# Fitting a nanobody to an Hpt domain from Oleidesulfovibrio

A glutamate on the N-terminal loop of this Oleidesulfovibrio Hpt domain protein offers a distinctive polar foothold, beside a helical face rich in alanine. The binder modelled against it is a 112-residue nanobody.

Target sequence: MATRPMELPVFAPDEAAQHLGLRREDVLYLAGMFLQDVKAWRETLETVAVQPDLLRAAAHRLKGEAANLGAQALRAAAFALESAILSGSCRVQTEELRLALLAELEAFAQEMHDGWQGKEAGVSKVTD

Starting nanobody: EVQLVESGGGLVQAGGSLRLSCVASGITSPYGRMAWYRQPPGNERDWVATIIGDYTDYADSVKGRFTVSRDNAKNTLYLQMNSLEPEDTATYYCWDRRNKIWGQGTLVTVSS

A model of the two together, with the target as the first chain:
Amino acid sequence: MATRPMELPVFAPDEAAQHLGLRREDVLYLAGMFLQDVKAWRETLETVAVQPDLLRAAAHRLKGEAANLGAQALRAAAFALESAILSGSCRVQTEELRLALLAELEAFAQEMHDGWQGKEAGVSKVTD
Amino acid sequence: EVQLVESGGGLVQAGGSLRLSCVASGITSPYGRMAWYRQPPGNERDWVATIIGDYTDYADSVKGRFTVSRDNAKNTLYLQMNSLEPEDTATYYCWDRRNKIWGQGTLVTVSS
Repeated sequence: MATRPMELPVFAPDEAAQHLGLRREDVLYLAGMFLQDVKAWRETLETVAVQPDLLRAAAHRLKGEAANLGAQALRAAAFALESAILSGSCRVQTEELRLALLAELEAFAQEMHDGWQGKEAGVSKVTD
Repeated sequence: EVQLVESGGGLVQAGGSLRLSCVASGITSPYGRMAWYRQPPGNERDWVATIIGDYTDYADSVKGRFTVSRDNAKNTLYLQMNSLEPEDTATYYCWDRRNKIWGQGTLVTVSS
């Protein structure tokens, strides 16, 4: 039914809420809590960059967390990295995908910061 | 300078096949997220397929008929389109996430 390009949005709270059987507000709350973990995730992805087994495990966990948040771009980037490592892809490919994952982590954080931190009298902005 | 140029469009009979190409120049991330979109006449641009490294995903309307792939040695993204239907008629665009740029598009017309 959609007539717009909607490829892998940074944040899709309504779709996540429907999938999880939660209210939209519950997904927004979970996303806000995840925002507090973003710095730790960045540090993890940097620390394990040259350790394929640990990087795969981190990507796997982040994929699962992103799925629960409606962070579709982040989830896809995590999935792509995990898949590349499992397939024995070269270091150049896995490094490019790790950087792309970090970029999507930052894009999610920025979206949540703008929507979460920019609330006005009873109105919350969480899209875009 | 980063540029995307699509080619391979044309007129094809329903049930036929075409392969589209998108040559990327100036791109420094050959494994990054790229996508194909299409814009049917008089309509908005719709997502068709995405590739990130080896990960691929497709719109429901094209699953099983279209395959996205890339040749990193040639900096080229492909869209193999099989079992074409008249509703696949559109201008097809490639898109690069990192640079947030579009190509110029290539027209595909599927006749009945």

All structures and binding outcomes here come from computation, and none has been measured at the bench. Residues are numbered sequentially along each chain, without an antibody numbering scheme.

That glutamate is the target's Glu7. In the starting model it forms a salt bridge with the nanobody's Arg33 and hydrogen bonds with its Tyr37 and Thr50. The nanobody's Ile52 and Tyr55 cover the helix around target Ala76, while its Arg33 and Arg97 pair with target Glu104. Every change below is made in the nanobody, and each variant is compared with the reference, the best design up to that point.

## 1. Tyrosine 31 to threonine, tyrosine 55 to phenylalanine

Changing tyrosine 31 to threonine and tyrosine 55 to phenylalanine is predicted to leave binding about the same. In CDR1, residue 31 keeps the target's Gln93 and Glu96 and trades Val92 for Leu97. In CDR2, the ring at 55 keeps target Ala76 and Phe79 and trades Ala80 for Leu8. Two salt bridges appear elsewhere and a backbone hydrogen bond goes, with no clear net gain. The starting design remains the reference.

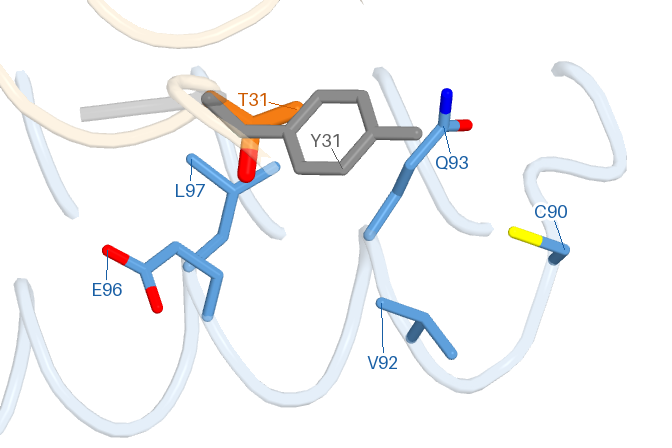
Tyrosine 31 to threonine near target Val92, Gln93, Glu96 and Leu97, with the old side chain gray, the new one orange and target residues blue. Dashes in these pictures mark polar contacts in a single prediction; the text counts only contacts that most of the models share.

## 2. Glycine 53 to asparagine

Replacing glycine 53 with asparagine is predicted to weaken binding sharply. This CDR2 glycine only grazes the target's Gln93 and Leu97, yet the variant cannot be placed reliably. There may be no room for a side chain, or the loop may need a backbone shape that glycine adopts most easily.

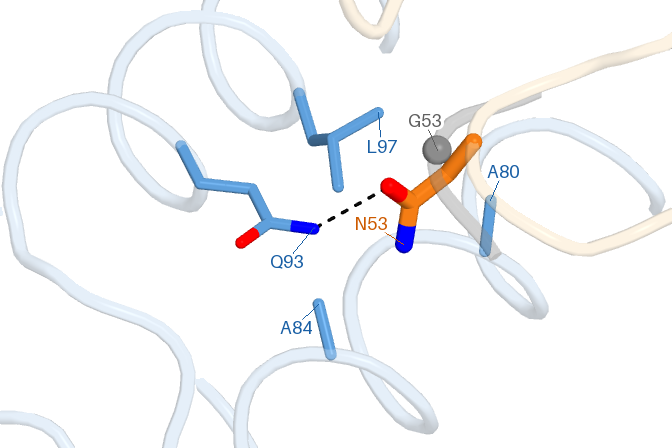
Glycine 53 to asparagine, with target Ala80, Ala84, Gln93 and Leu97.

## 3. Tyrosine 31 to tryptophan, alanine 35 to valine

Together, tyrosine 31 to tryptophan and alanine 35 to valine are predicted to diminish binding greatly. Tyr31 lies against the target's Val92, Gln93 and Glu96, and Ala35 just reaches target Glu7. Both changes add bulk, so crowding at either site could explain why no dependable complex emerges.

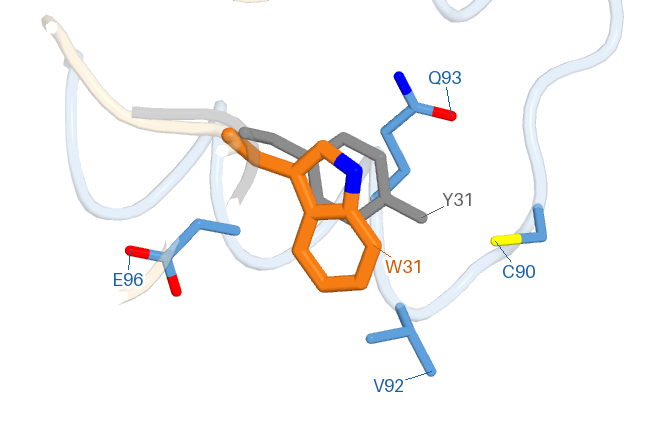
Tyrosine 31 to tryptophan, beside target Val92, Gln93 and Glu96.

## 4. Glycine 53 to glutamine, arginine 97 to proline

The variant with glycine 53 to glutamine and arginine 97 to proline is predicted to weaken binding severely. Proline constrains the CDR3 backbone and cannot make Arg97's salt bridge to target Glu104, while glutamine again puts a side chain at 53. Either could account for the uncertain placement.

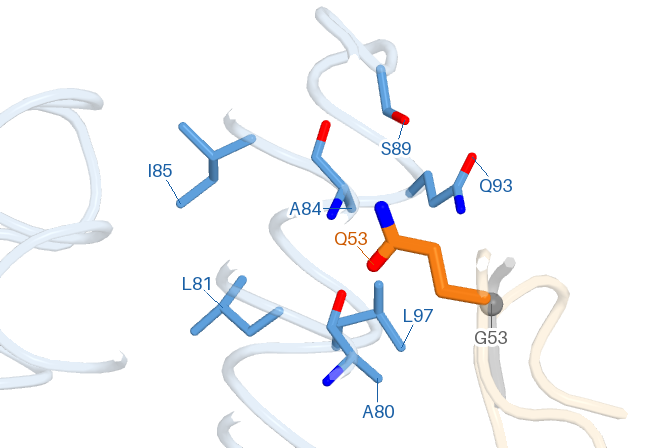
Glycine 53 to glutamine, laid onto the earlier pose near target Ala80, Ala84, Gln93 and Leu97.

## 5. Glycine 53 to leucine

Changing glycine 53 to leucine is predicted to diminish binding drastically. A hydrophobic group might seem suited to the target's nearby Leu97, but it gives no credible pose. Since polar and nonpolar replacements fare alike, space or backbone geometry is the likelier constraint.

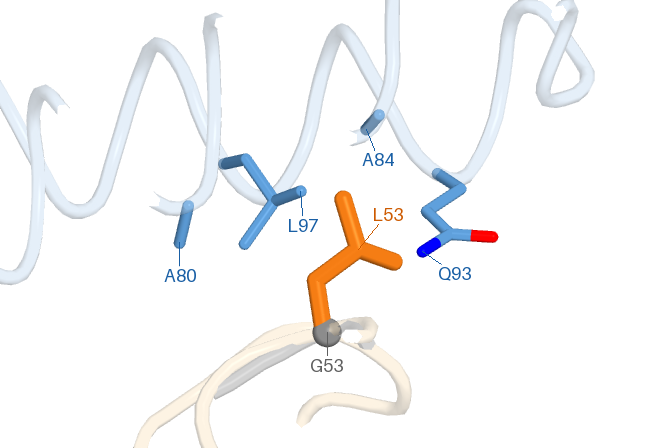
Glycine 53 to leucine, overlaid on the earlier pose with target Ala80, Ala84, Gln93 and Leu97.

## 6. Serine 29 to threonine

Swapping serine 29 for threonine is predicted to have little effect on binding. Both residues merely brush the target's Glu96 from CDR1, so the extra methyl apparently finds nothing to do. The reference is unchanged.

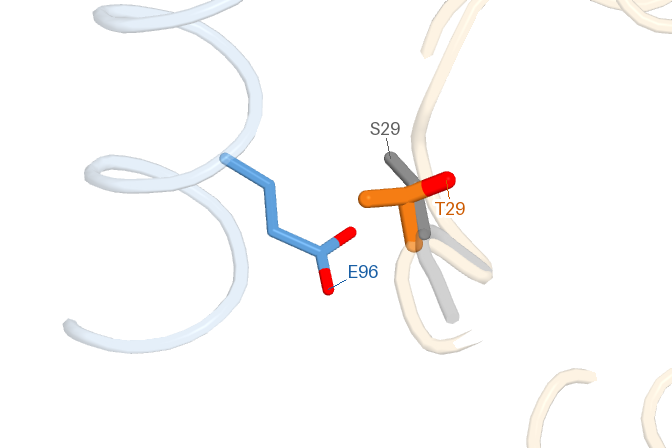
Serine 29 to threonine, next to target Glu96.

## 7. Tyrosine 31 to threonine, isoleucine 52 to tryptophan

Combining tyrosine 31 to threonine with isoleucine 52 to tryptophan is predicted to strengthen binding. Ile52 covers the target's Ala76 and Ala80, and the indole extends that patch to Leu8, Ala77 and Glu104. Alanines leave a shallow surface that plausibly suits a broad, flat ring. Thr31 settles against target Gln93 and Leu97.

Elsewhere, the nanobody's Asp54 gains a hydrogen bond to target Ser83 and its Asp46 a salt bridge to target Arg4, while Tyr37 loses its hydrogen bond to target Glu7. Tryptophan is never tested alone, so the gain belongs to the pair. This variant becomes the reference.

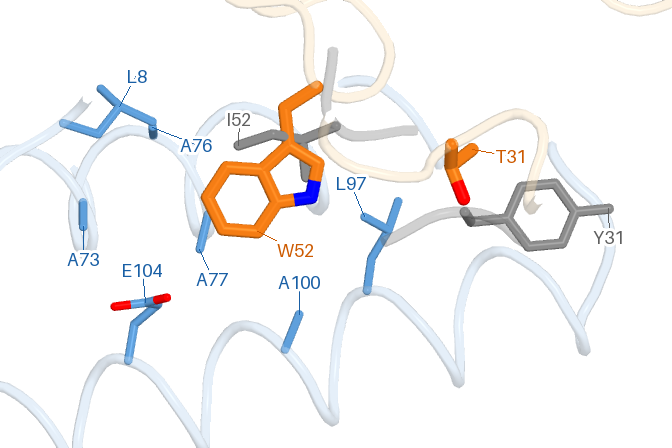
Isoleucine 52 to tryptophan with tyrosine 31 to threonine, among target Leu8, Ala76, Ala77, Leu97 and Glu104.

## 8. Tyrosine 55 to aspartate

Changing tyrosine 55 to aspartate is predicted to weaken binding dramatically. The tyrosine rests on the target's Leu8, Ala76 and Phe79. A short, charged side chain would cover this hydrophobic patch poorly and be costly to bury, which may be why the variant finds no reliable position.

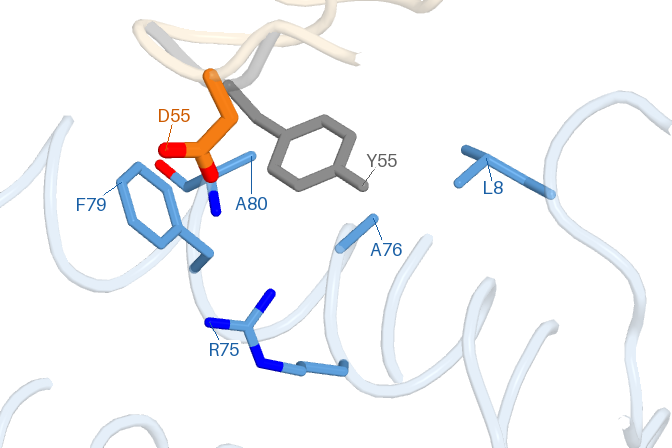
Tyrosine 55 to aspartate, laid onto the earlier pose by target Leu8, Ala76 and Phe79.

## 9. Proline 30 to leucine

With proline 30 to leucine, the change is predicted to diminish binding steeply. Pro30 sits against the target's Gln93, and without it the pose is uncertain. Its ring may hold CDR1 in a shape that the larger, more flexible leucine cannot maintain.

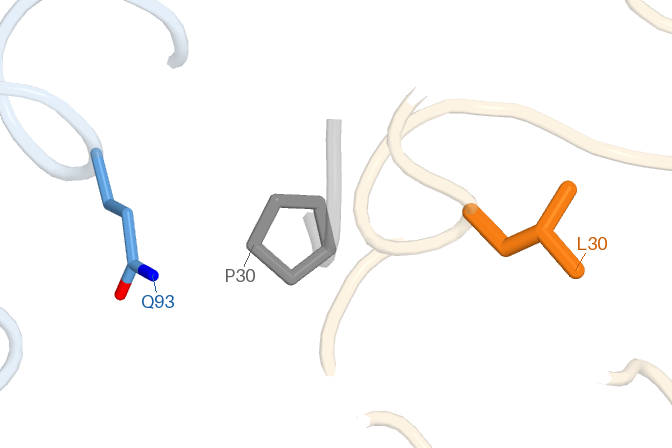
Proline 30 to leucine, overlaid on the earlier pose beside target Gln93.

## 10. Tyrosine 55 to phenylalanine

On its own, tyrosine 55 to phenylalanine is predicted to boost binding. The ring meets the same target residues, Leu8, Ala76 and Phe79, so new contacts do not explain the gain. Perhaps the hydroxyl is a liability in these nonpolar surroundings. The same change brings no net benefit in variant 1, which has Ile52, so context may matter. Phe55 joins the reference.

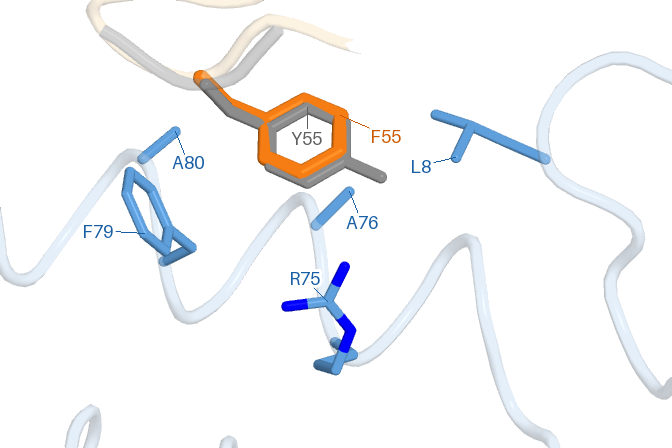
Tyrosine 55 to phenylalanine, against target Leu8, Ala76 and Phe79.

## 11. Threonine 31 to aspartate

Replacing threonine 31 with aspartate is predicted to weaken binding heavily. Thr31 contacts the target's Gln93 and Leu97, close to Glu96. A carboxylate here would face both a hydrophobic side chain and a like charge, a plausible reason that no convincing complex forms.

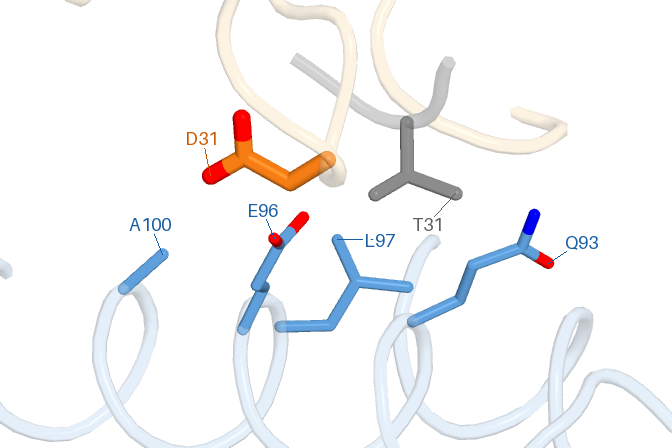
Threonine 31 to aspartate, laid onto the earlier pose near target Gln93, Glu96 and Leu97.

## 12. Threonine 50 to arginine

Changing threonine 50 to arginine is predicted to diminish binding severely. Thr50, in CDR2, fits against the target's Glu7 and hydrogen bonds to it. Arginine offers the complementary charge, but is probably too long for the space, and the nanobody's Arg33 already pairs with that glutamate. The variant has no trustworthy pose.

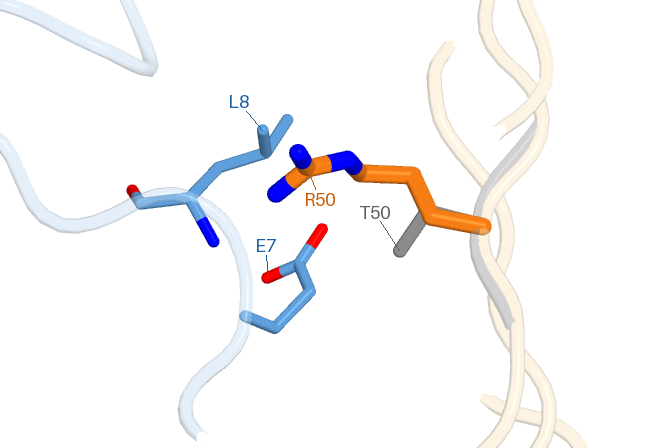
Threonine 50 to arginine, overlaid on the earlier pose with target Glu7 and Leu8.

## 13. Threonine 31 to tyrosine, arginine 33 to lysine

Pairing threonine 31 to tyrosine with arginine 33 to lysine is predicted to weaken binding greatly. Arg33 bridges the target's Glu7 and Glu104 and leans on Leu8. Lysine keeps the charge but lacks the broad guanidinium group suited to engaging both acids. Tyr31, tolerated at the start, might also fit poorly alongside Trp52. The loss of a dependable pose cannot be assigned to either change.

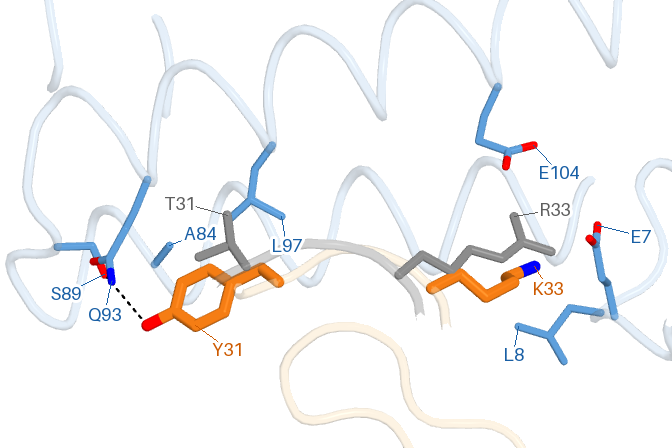
Threonine 31 to tyrosine and arginine 33 to lysine, with target Glu7, Leu8, Gln93, Leu97 and Glu104.

## 14. Arginine 98 to asparagine

Changing arginine 98 to asparagine is predicted to strengthen binding. Both side chains make only glancing contact with the target's Glu96 from CDR3, so the contacts leave the gain unexplained. Asn98 is carried into the reference.

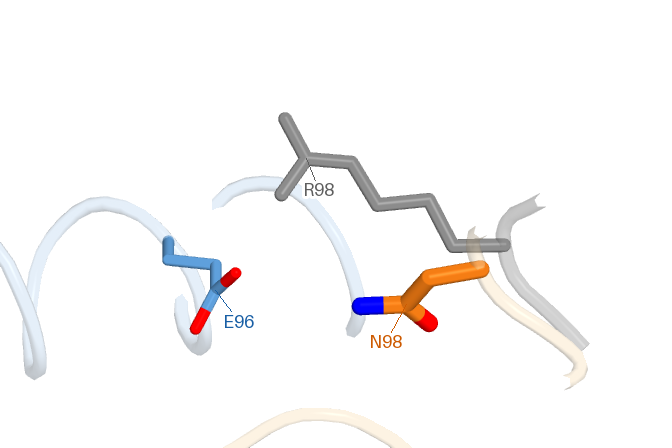
Arginine 98 to asparagine, near target Glu96.

## 15. Aspartate 57 to tyrosine

Substituting aspartate 57 with tyrosine is predicted to diminish binding sharply. Asp57, in CDR2, scarcely reaches the target's Leu8, which says little about why the pose becomes unreliable. A large ring might crowd the nanobody's neighbouring Phe55.

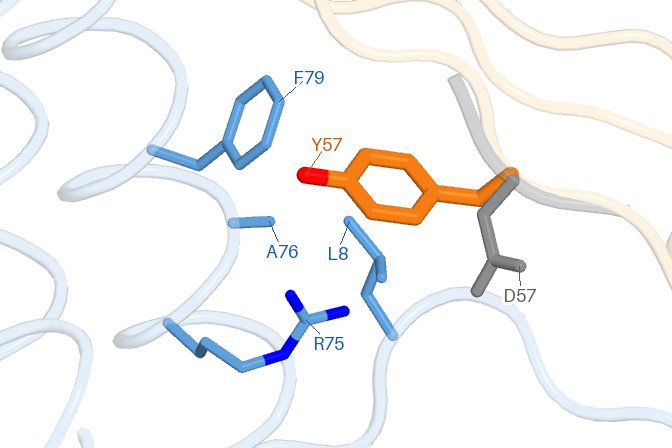
Aspartate 57 to tyrosine, laid onto the earlier pose by target Leu8, Arg75, Ala76 and Phe79.

## 16. Phenylalanine 55 to tyrosine

Returning phenylalanine 55 to tyrosine is predicted to weaken binding. Contacts with the target's Leu8, Ala76 and Phe79 persist. The result mirrors variant 10 and supports the inference that, with Trp52 present, this patch prefers a ring without a hydroxyl.

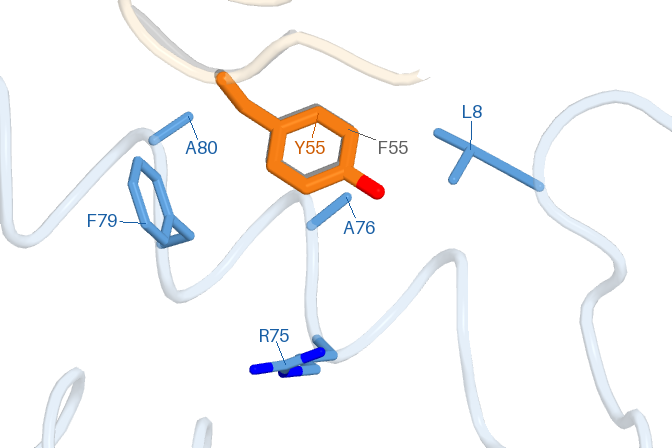
Phenylalanine 55 to tyrosine, beside target Leu8, Ala76 and Phe79.

## 17. Phenylalanine 55 to methionine

Changing phenylalanine 55 to methionine is predicted to diminish binding drastically. Methionine is hydrophobic, yet it yields no reliable pose over the target's Leu8, Ala76 and Phe79. Taken with the aspartate and tyrosine results, this suggests that a rigid aromatic face matters here as well as low polarity.

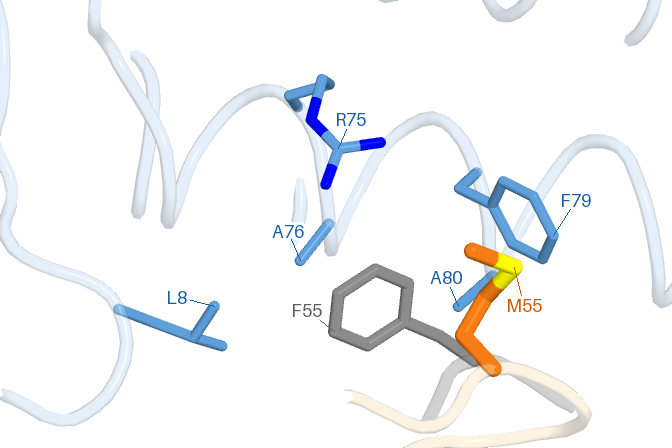
Phenylalanine 55 to methionine, overlaid on the earlier pose with target Leu8, Ala76 and Phe79.

## The resulting design

The best design is variant 14, which carries Thr31, Trp52, Phe55 and Asn98. Its interface is modelled with confidence, and it is predicted to bind far more strongly than the starting nanobody.

Final nanobody: EVQLVESGGGLVQAGGSLRLSCVASGITSPTGRMAWYRQPPGNERDWVATIWGDFTDYADSVKGRFTVSRDNAKNTLYLQMNSLEPEDTATYYCWDRNNKIWGQGTLVTVSS

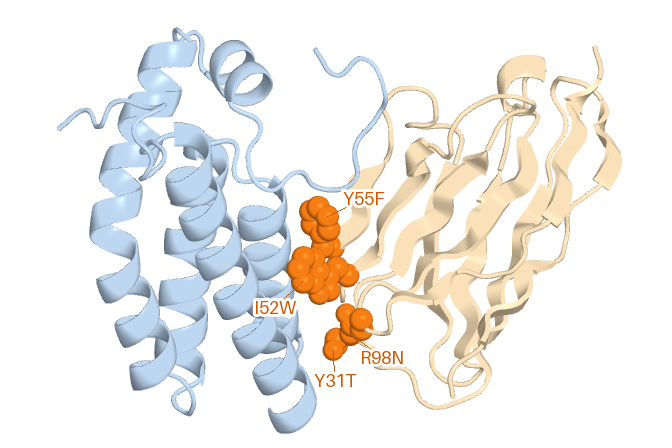
The whole final complex, with the target pale blue, the nanobody pale orange and side chains that differ from the start as orange spheres.

## What this target wants

The predictions favor polar partners for the target's N-terminal loop: Arg33 spanning target Glu7 and Glu104, a compact Thr50 hydrogen bonding to Glu7, and Asp46 paired with target Arg4. Alongside, the nanobody's Trp47 lies across target Pro5, Met6 and Glu7.

Over the target's Leu8 and alanine-rich helix they favor aromatic rings: tryptophan at 52, introduced together with threonine at 31, and phenylalanine at 55. The nanobody's Asp54 adds a hydrogen bond to target Ser83. Against the target's Gln93, Glu96 and Leu97, the preferred design has small, uncharged residues, Ser29, Pro30 and Thr31, with the two hydroxyl-bearing residues hydrogen bonded to Glu96. Asparagine is preferred to arginine at 98, for reasons that remain unclear.

The predictions argue against replacing Gly53 or Pro30, putting an acid at 31, giving up the ring at 55, or adding bulk at 50 or 57.